The target was a PBP domain-containing protein from an Acidobacteriota bacterium.

Target sequence: MMIPRANTMFRILAVLSLCGCALWGQNVDVAVVVNPKNPVAILTLPALRKLFAGETRTWPGGTPVKLIIRAPGAHEREVVLRLLRLSEDEYARYWTTQAYRGEGTEPVAVFSNGMQKEAVLAIPGAIAVMDARDLKPGLKVMKIEGKLPGEEGYPLH

Starting minibinder sequence: QRKSYFFTLEELKFFQKLYARYFKNPDDSDDSDISGEEKRKYKKNFKKLFKQILRRYSEEEEEEEQ

All structures and effects on binding described here came from computational prediction, not from experiments at the bench.

The first mutant, F6I+E11G, was strongly disfavored by the calculation relative to the starting design. Binder Phe6 had rested on target Gly104 and Thr105, with a backbone hydrogen bond to target Lys66. In the binder's first helix, Glu11 had formed a salt bridge with that lysine. The mutant could not be placed reliably. Glycine removes the charge and tends to destabilize helices, though either replacement could have contributed.

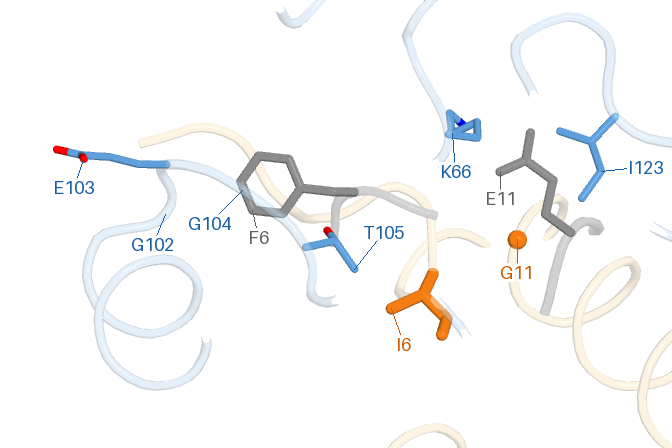
F6I+E11G overlaid on the earlier pose near target Lys66, Gly104 and Thr105, with old side chains gray, new ones orange and target residues blue. The close-ups each come from a single predicted structure, whose polar contacts are dashed; only those that persist from model to model count as bonds in the text.

F7S+D31E+Y42F was predicted to be severely damaging. Binder Phe7 had lain against target Lys66 and Val108, binder Asp31 had paired with target Arg70, and binder Tyr42 had touched target Ala71, Pro72 and Phe111. No dependable complex emerged. Serine, the least conservative replacement, may have left the valine uncovered.

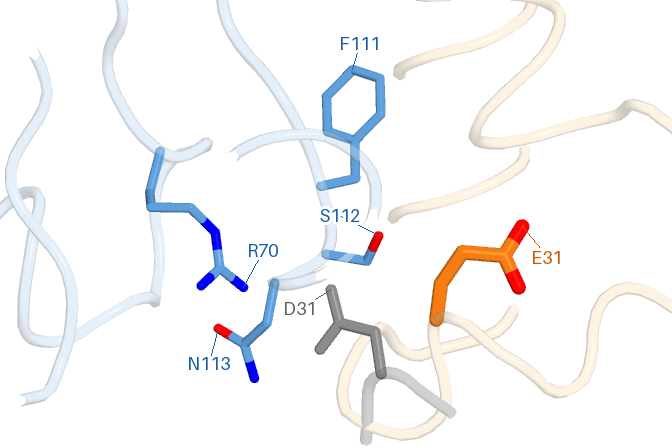
D31E overlaid on the earlier pose near target Arg70, Phe111 and Ser112.

The calculation favored K39M+Y42T, which became the incumbent. In the binder's second helix, Met39 reached target Phe111, where lysine had made no lasting contact. Binder Thr42 exchanged the tyrosine's partners for target Ala109, and binder Phe46 gained target Val108. A flexible nonpolar side chain beside a smaller neighbor may have seated this helix better.

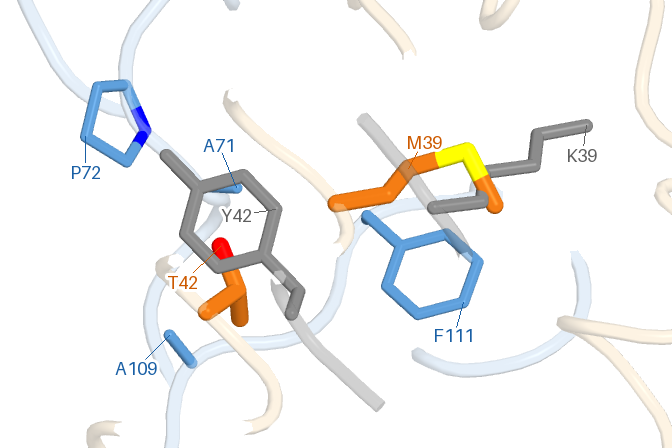
K39M+Y42T beside target Ala71, Pro72, Ala109 and Phe111.

Y22H+T42W was predicted to be deleterious. In the incumbent, first-helix Tyr22 had touched target Phe111 and Met115 and hydrogen-bonded to target Glu118 and the Gly114 backbone. The shorter histidine kept only the methionine contact. Binder Trp42 added a contact with target Phe111, apparently too little compensation.

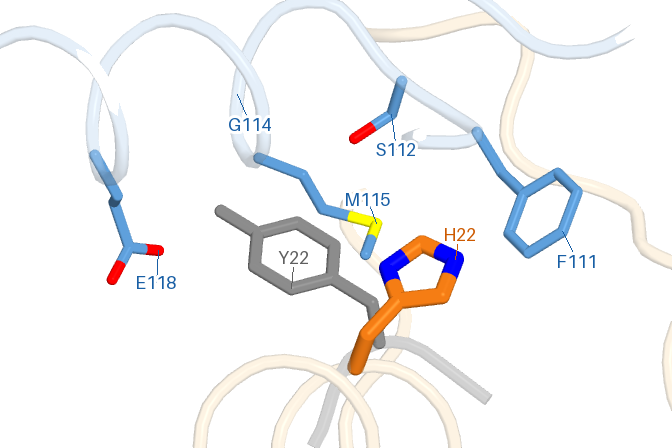
Y22H near target Phe111, Gly114, Met115 and Glu118.

F15Q+L49R was predicted to be highly damaging, and its position on the target was uncertain. Binder Phe15, in the first helix, had filled a hydrophobic patch of target Ile68, Val108, Ala119 and Ile123, while binder Leu49, in the second, had met target Thr105. Polar replacements probably suited these surfaces poorly, since burying them costs hydrogen bonds to water.

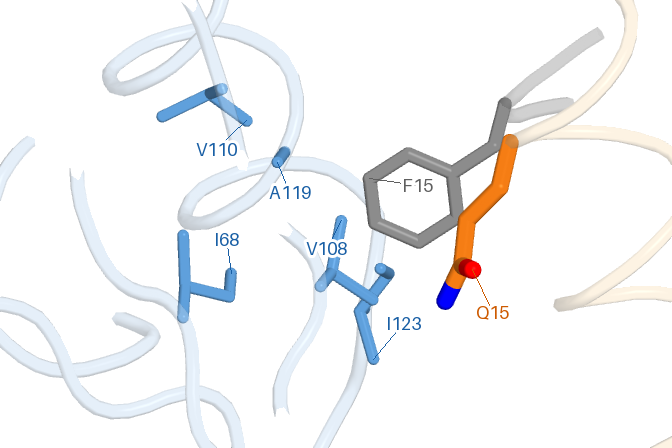
F15Q among target Ile68, Val108, Ala119 and Ile123.

The calculation heavily disfavored S4D+E11Q+S29N, returning no trustworthy arrangement. The binder's loop residues Ser4 and Ser29 had lacked persistent contacts, so suspicion fell on binder Glu11. Glutamine preserves its shape but lacks the charge that paired with target Lys66.

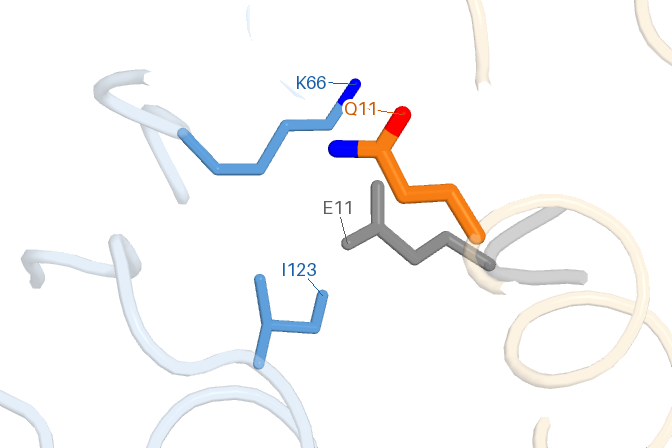
E11Q beside target Lys66 and Ile123.

F23L+D31E+S58K was predicted to be beneficial and became the incumbent. Binder Leu23 kept the phenylalanine's contact with target Phe111, and binder position 58 stayed off the interface. In the binder's loop, Glu31 gave up the aspartate's salt bridge to target Arg70 and its hydrogen bonds to the target Ser112 and Asn113 backbone. Meanwhile, binder Thr42 gained target Ala71 and binder Leu49 gained target Val108. The salt bridge appeared dispensable, but the source of the improvement was unclear.

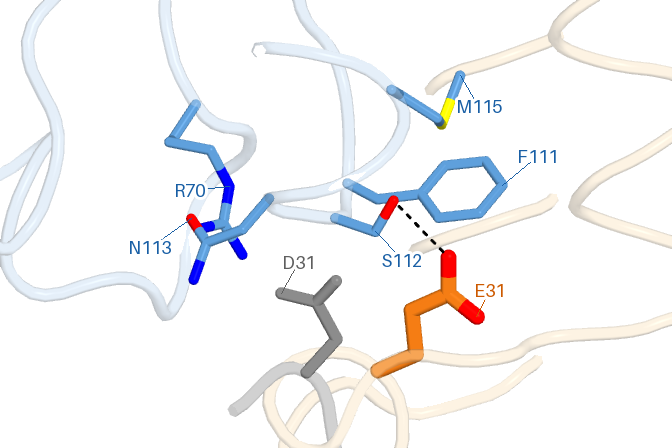
D31E near target Arg70, Ser112 and Asn113.

Y5E+Y19G was strongly disfavored by the calculation. Binder Tyr5, in the N-terminal loop, had contacted target Arg57 and the Gly102 to Gly104 stretch, whereas glutamate only skimmed the surface. Binder Tyr19, in the first helix, had hydrogen-bonded to the target Ala109 backbone while lying against target Phe111 and Met115. Glycine lost that bond and nearly all the packing, and binder Thr42 and Phe46 slipped off target Ala109 and Val108, respectively.

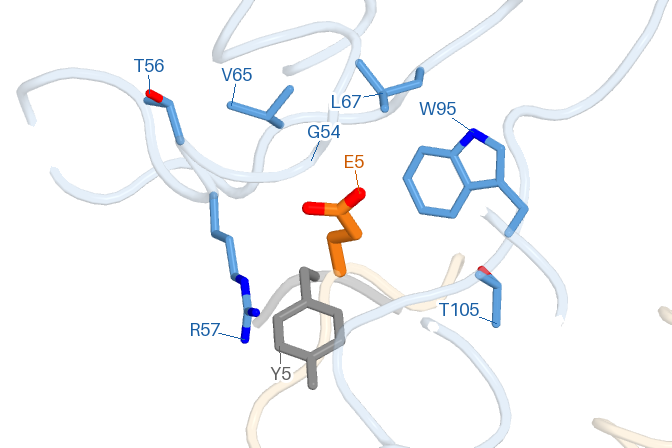
Y5E near target Arg57, Val65 and Thr105.

F7Y+Y22R+L49F was predicted to be damaging. Binder Tyr7 kept the phenylalanine's contacts and added hydrogen bonds to the backbone of target Leu67 and Val108. However, binder Arg22 lost the tyrosine's hydrogen bond to target Glu118 and formed no salt bridge in its place, and binder Phe49 lost the leucine's contact with target Glu106. As with histidine earlier, position 22 engaged less of the target without tyrosine.

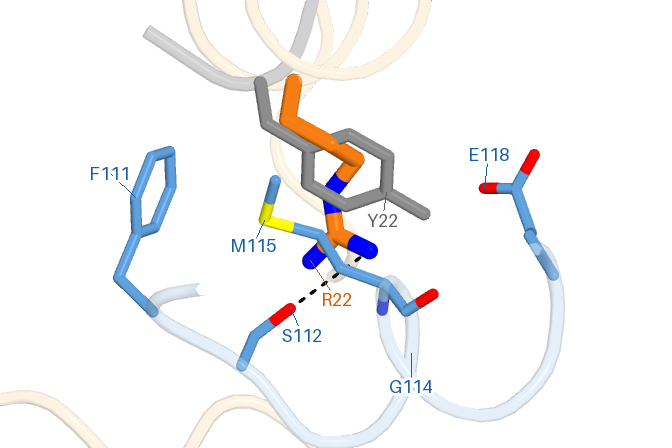
Y22R near target Phe111, Gly114, Met115 and Glu118.

The calculation disfavored Y19G+I34M. Binder Gly19 again lacked the tyrosine's hydrogen bond and most of its packing, while Met34 in the binder's loop abandoned the isoleucine's contact with target Phe111. The binder shifted, bringing its Phe15 and Phe46 onto target Val110, but other contacts were lost. Weakening the hold around target Phe111 may have let it slide.

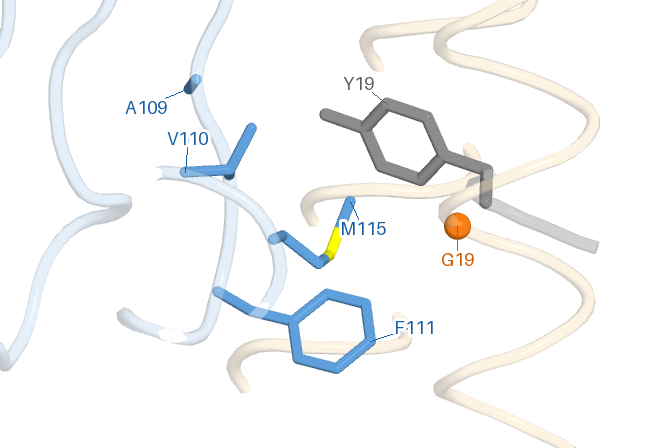
Y19G beside target Ala109, Phe111 and Met115.

F6L+E65A was predicted to be advantageous and was carried forward as the incumbent. Binder Leu6 retained the backbone hydrogen bond to target Lys66 but released target Thr105, which binder Tyr5 picked up. Binder position 65, near the C-terminus, remained away from the target. The contacts did not explain the gain, though they showed that the backbone bond needed no aromatic ring.

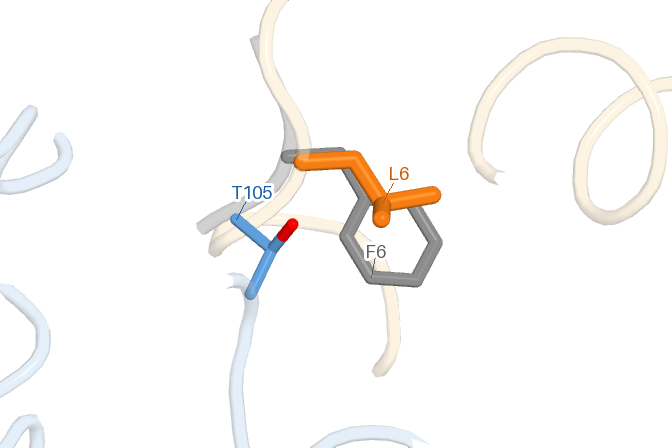
F6L beside target Thr105.

Y5E+Y57R was favored by the calculation and became the incumbent. Binder Glu5 left the tyrosine's site around target Gly102, Gly104 and Thr105 and settled against target Arg57, a compatible charge, although no salt bridge appeared. Binder position 57 had no stable contact before or after, but neighboring binder Arg56 now hydrogen-bonded to the target Gly102 backbone, and binder Ile53 reached target Thr105. The second helix seemed to take over the vacated site. This result also suggested that Y19G had driven the loss in Y5E+Y19G.

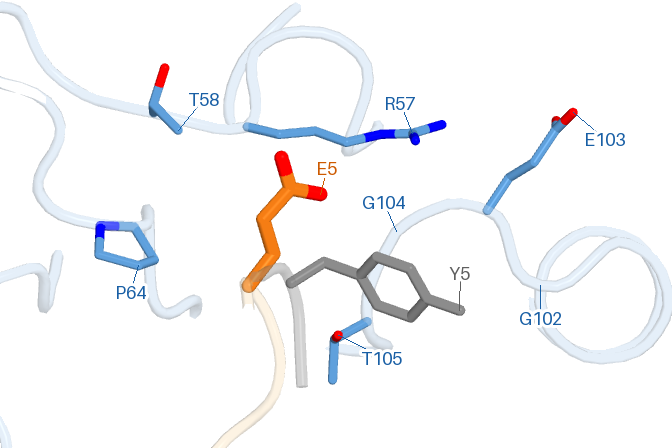
Y5E near target Arg57, Gly102, Gly104 and Thr105.

Q1S+S29N was predicted to be neutral, so the incumbent stayed. The binder's first residue remained unengaged, and binder Asn29 turned the serine's glancing contact with target Ser112 into a fuller one, without evident benefit.

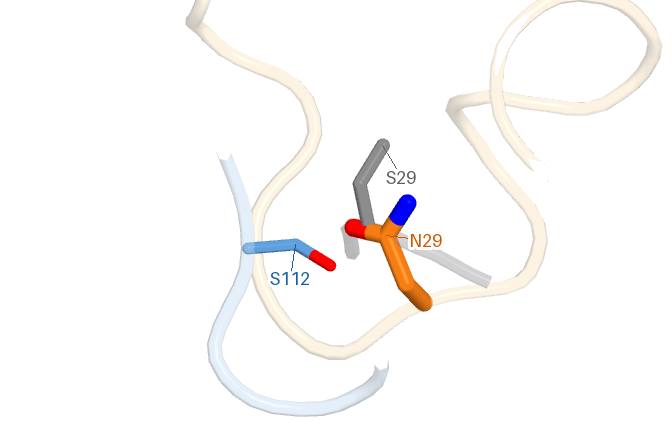
S29N beside target Ser112.

E11Q+S29N was predicted to be severely deleterious and yielded no reliable complex. Because S29N had just been tolerated alongside Q1S on the same incumbent, the comparison pointed to E11Q. Binder Glu11 had touched target Ile123 and paired with target Lys66, and its negative charge was probably the essential feature.

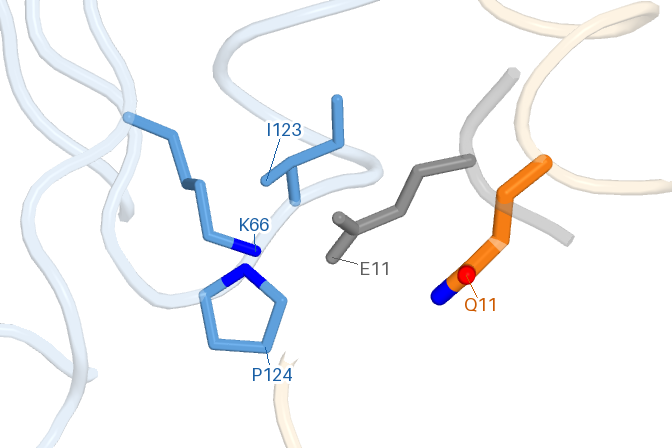
E11Q overlaid on the earlier pose near target Lys66 and Ile123.

The calculation strongly disfavored Y19G+Q52R. In the binder's second helix, Gln52 had only grazed target Ala99, whereas arginine hydrogen-bonded to the backbone of target Glu106 and Pro107. Yet binder Gly19 again left target Ala109 without its hydrogen bond, the binder moved, and its Phe46 and Leu49 came off target Val108. The new polar contacts apparently could not make up for the missing tyrosine.

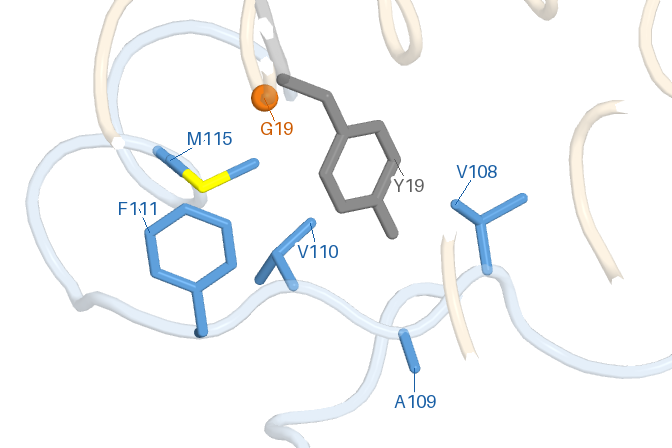
Y19G near target Val108, Ala109, Phe111 and Met115.

K3I+E11Q+Y19S was predicted to be highly damaging, with no credible placement on the target. Binder Lys3 had rested on target Pro64. The other replacements removed the charge facing target Lys66 and the ring against target Phe111 and Met115. Serine keeps a hydroxyl but is probably too short to reach target Ala109. The individual effects could not be separated.

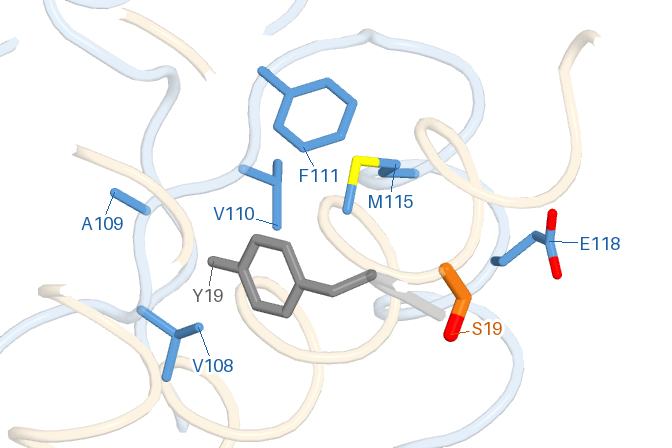
Y19S overlaid on the earlier pose near target Ala109, Phe111 and Met115.

L6R+S29K was heavily disfavored by the calculation. Binder Arg6 kept the backbone bond to target Lys66, while binder Lys29 lost the serine's faint contact with target Ser112. Binder Arg2 now lay near target Arg57, binder Arg56 switched its hydrogen bond from target Gly102 to Ala99, and binder Leu49 and Ile53 lost contacts. Extra positive charge near the target's basic residues may have unsettled this end of the interface.

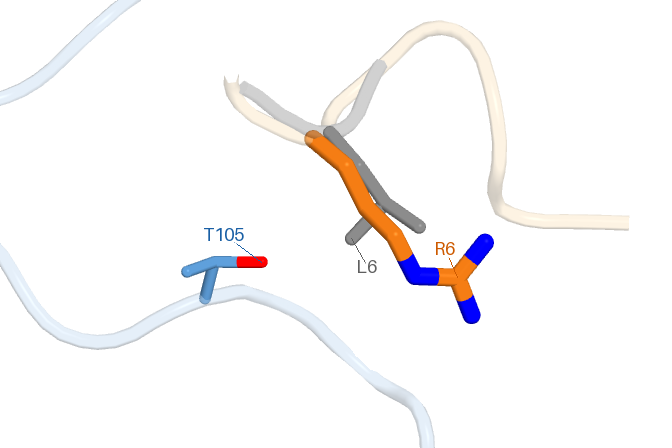
L6R beside target Thr105.

The best design was therefore the incumbent carrying Y5E+F6L+F23L+D31E+K39M+Y42T+Y57R+S58K+E65A. The calculation strongly favored it over the starting design and modelled its interface with confidence.

Final sequence: QRKSELFTLEELKFFQKLYARYLKNPDDSDESDISGEEMRKTKKNFKKLFKQILRRRKEEEEEEAQ

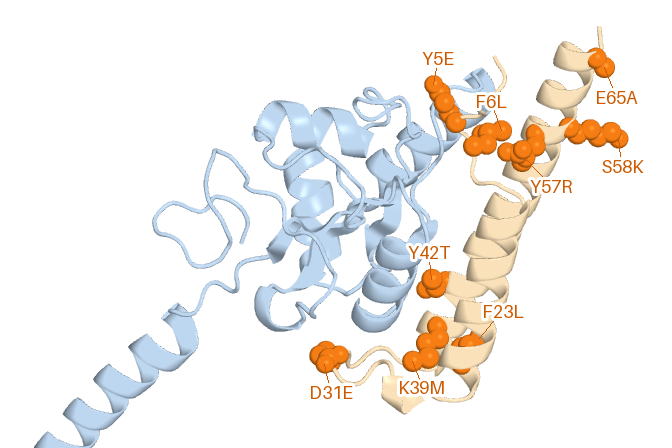
The final complex, with the target pale blue, the binder pale orange and side chains that differ from the start as orange spheres.

For this target, the predictions favored a first helix with glutamate at binder position 11 facing target Lys66, and tyrosines at binder positions 19 and 22. These rings combined packing against target Phe111 and Met115 with hydrogen bonds to target Ala109 and Glu118, respectively. Binder Phe7, Phe14, Phe15 and Leu18 covered the largely nonpolar surface around target Ile68, Val108, Met115 and Ile123, and binder Arg21 paired with target Glu118, although positions 14, 18 and 21 were never varied.

In the binder's second helix, the favored combination was methionine at 39 and a small threonine at 42 near target Phe111, with nonpolar residues at 46 and 49 on target Val108 and Arg56 bonding to the target's loop backbone. The binder's own loops were more permissive, accepting glutamate at 5 and 31 and leucine at 6.

The predictions argued most consistently against neutralizing binder Glu11 or shrinking binder Tyr19. On weaker evidence from combined replacements, they also disfavored replacing binder Tyr22, making binder positions 7 or 15 polar, and adding positive charge at binder positions 6 or 29.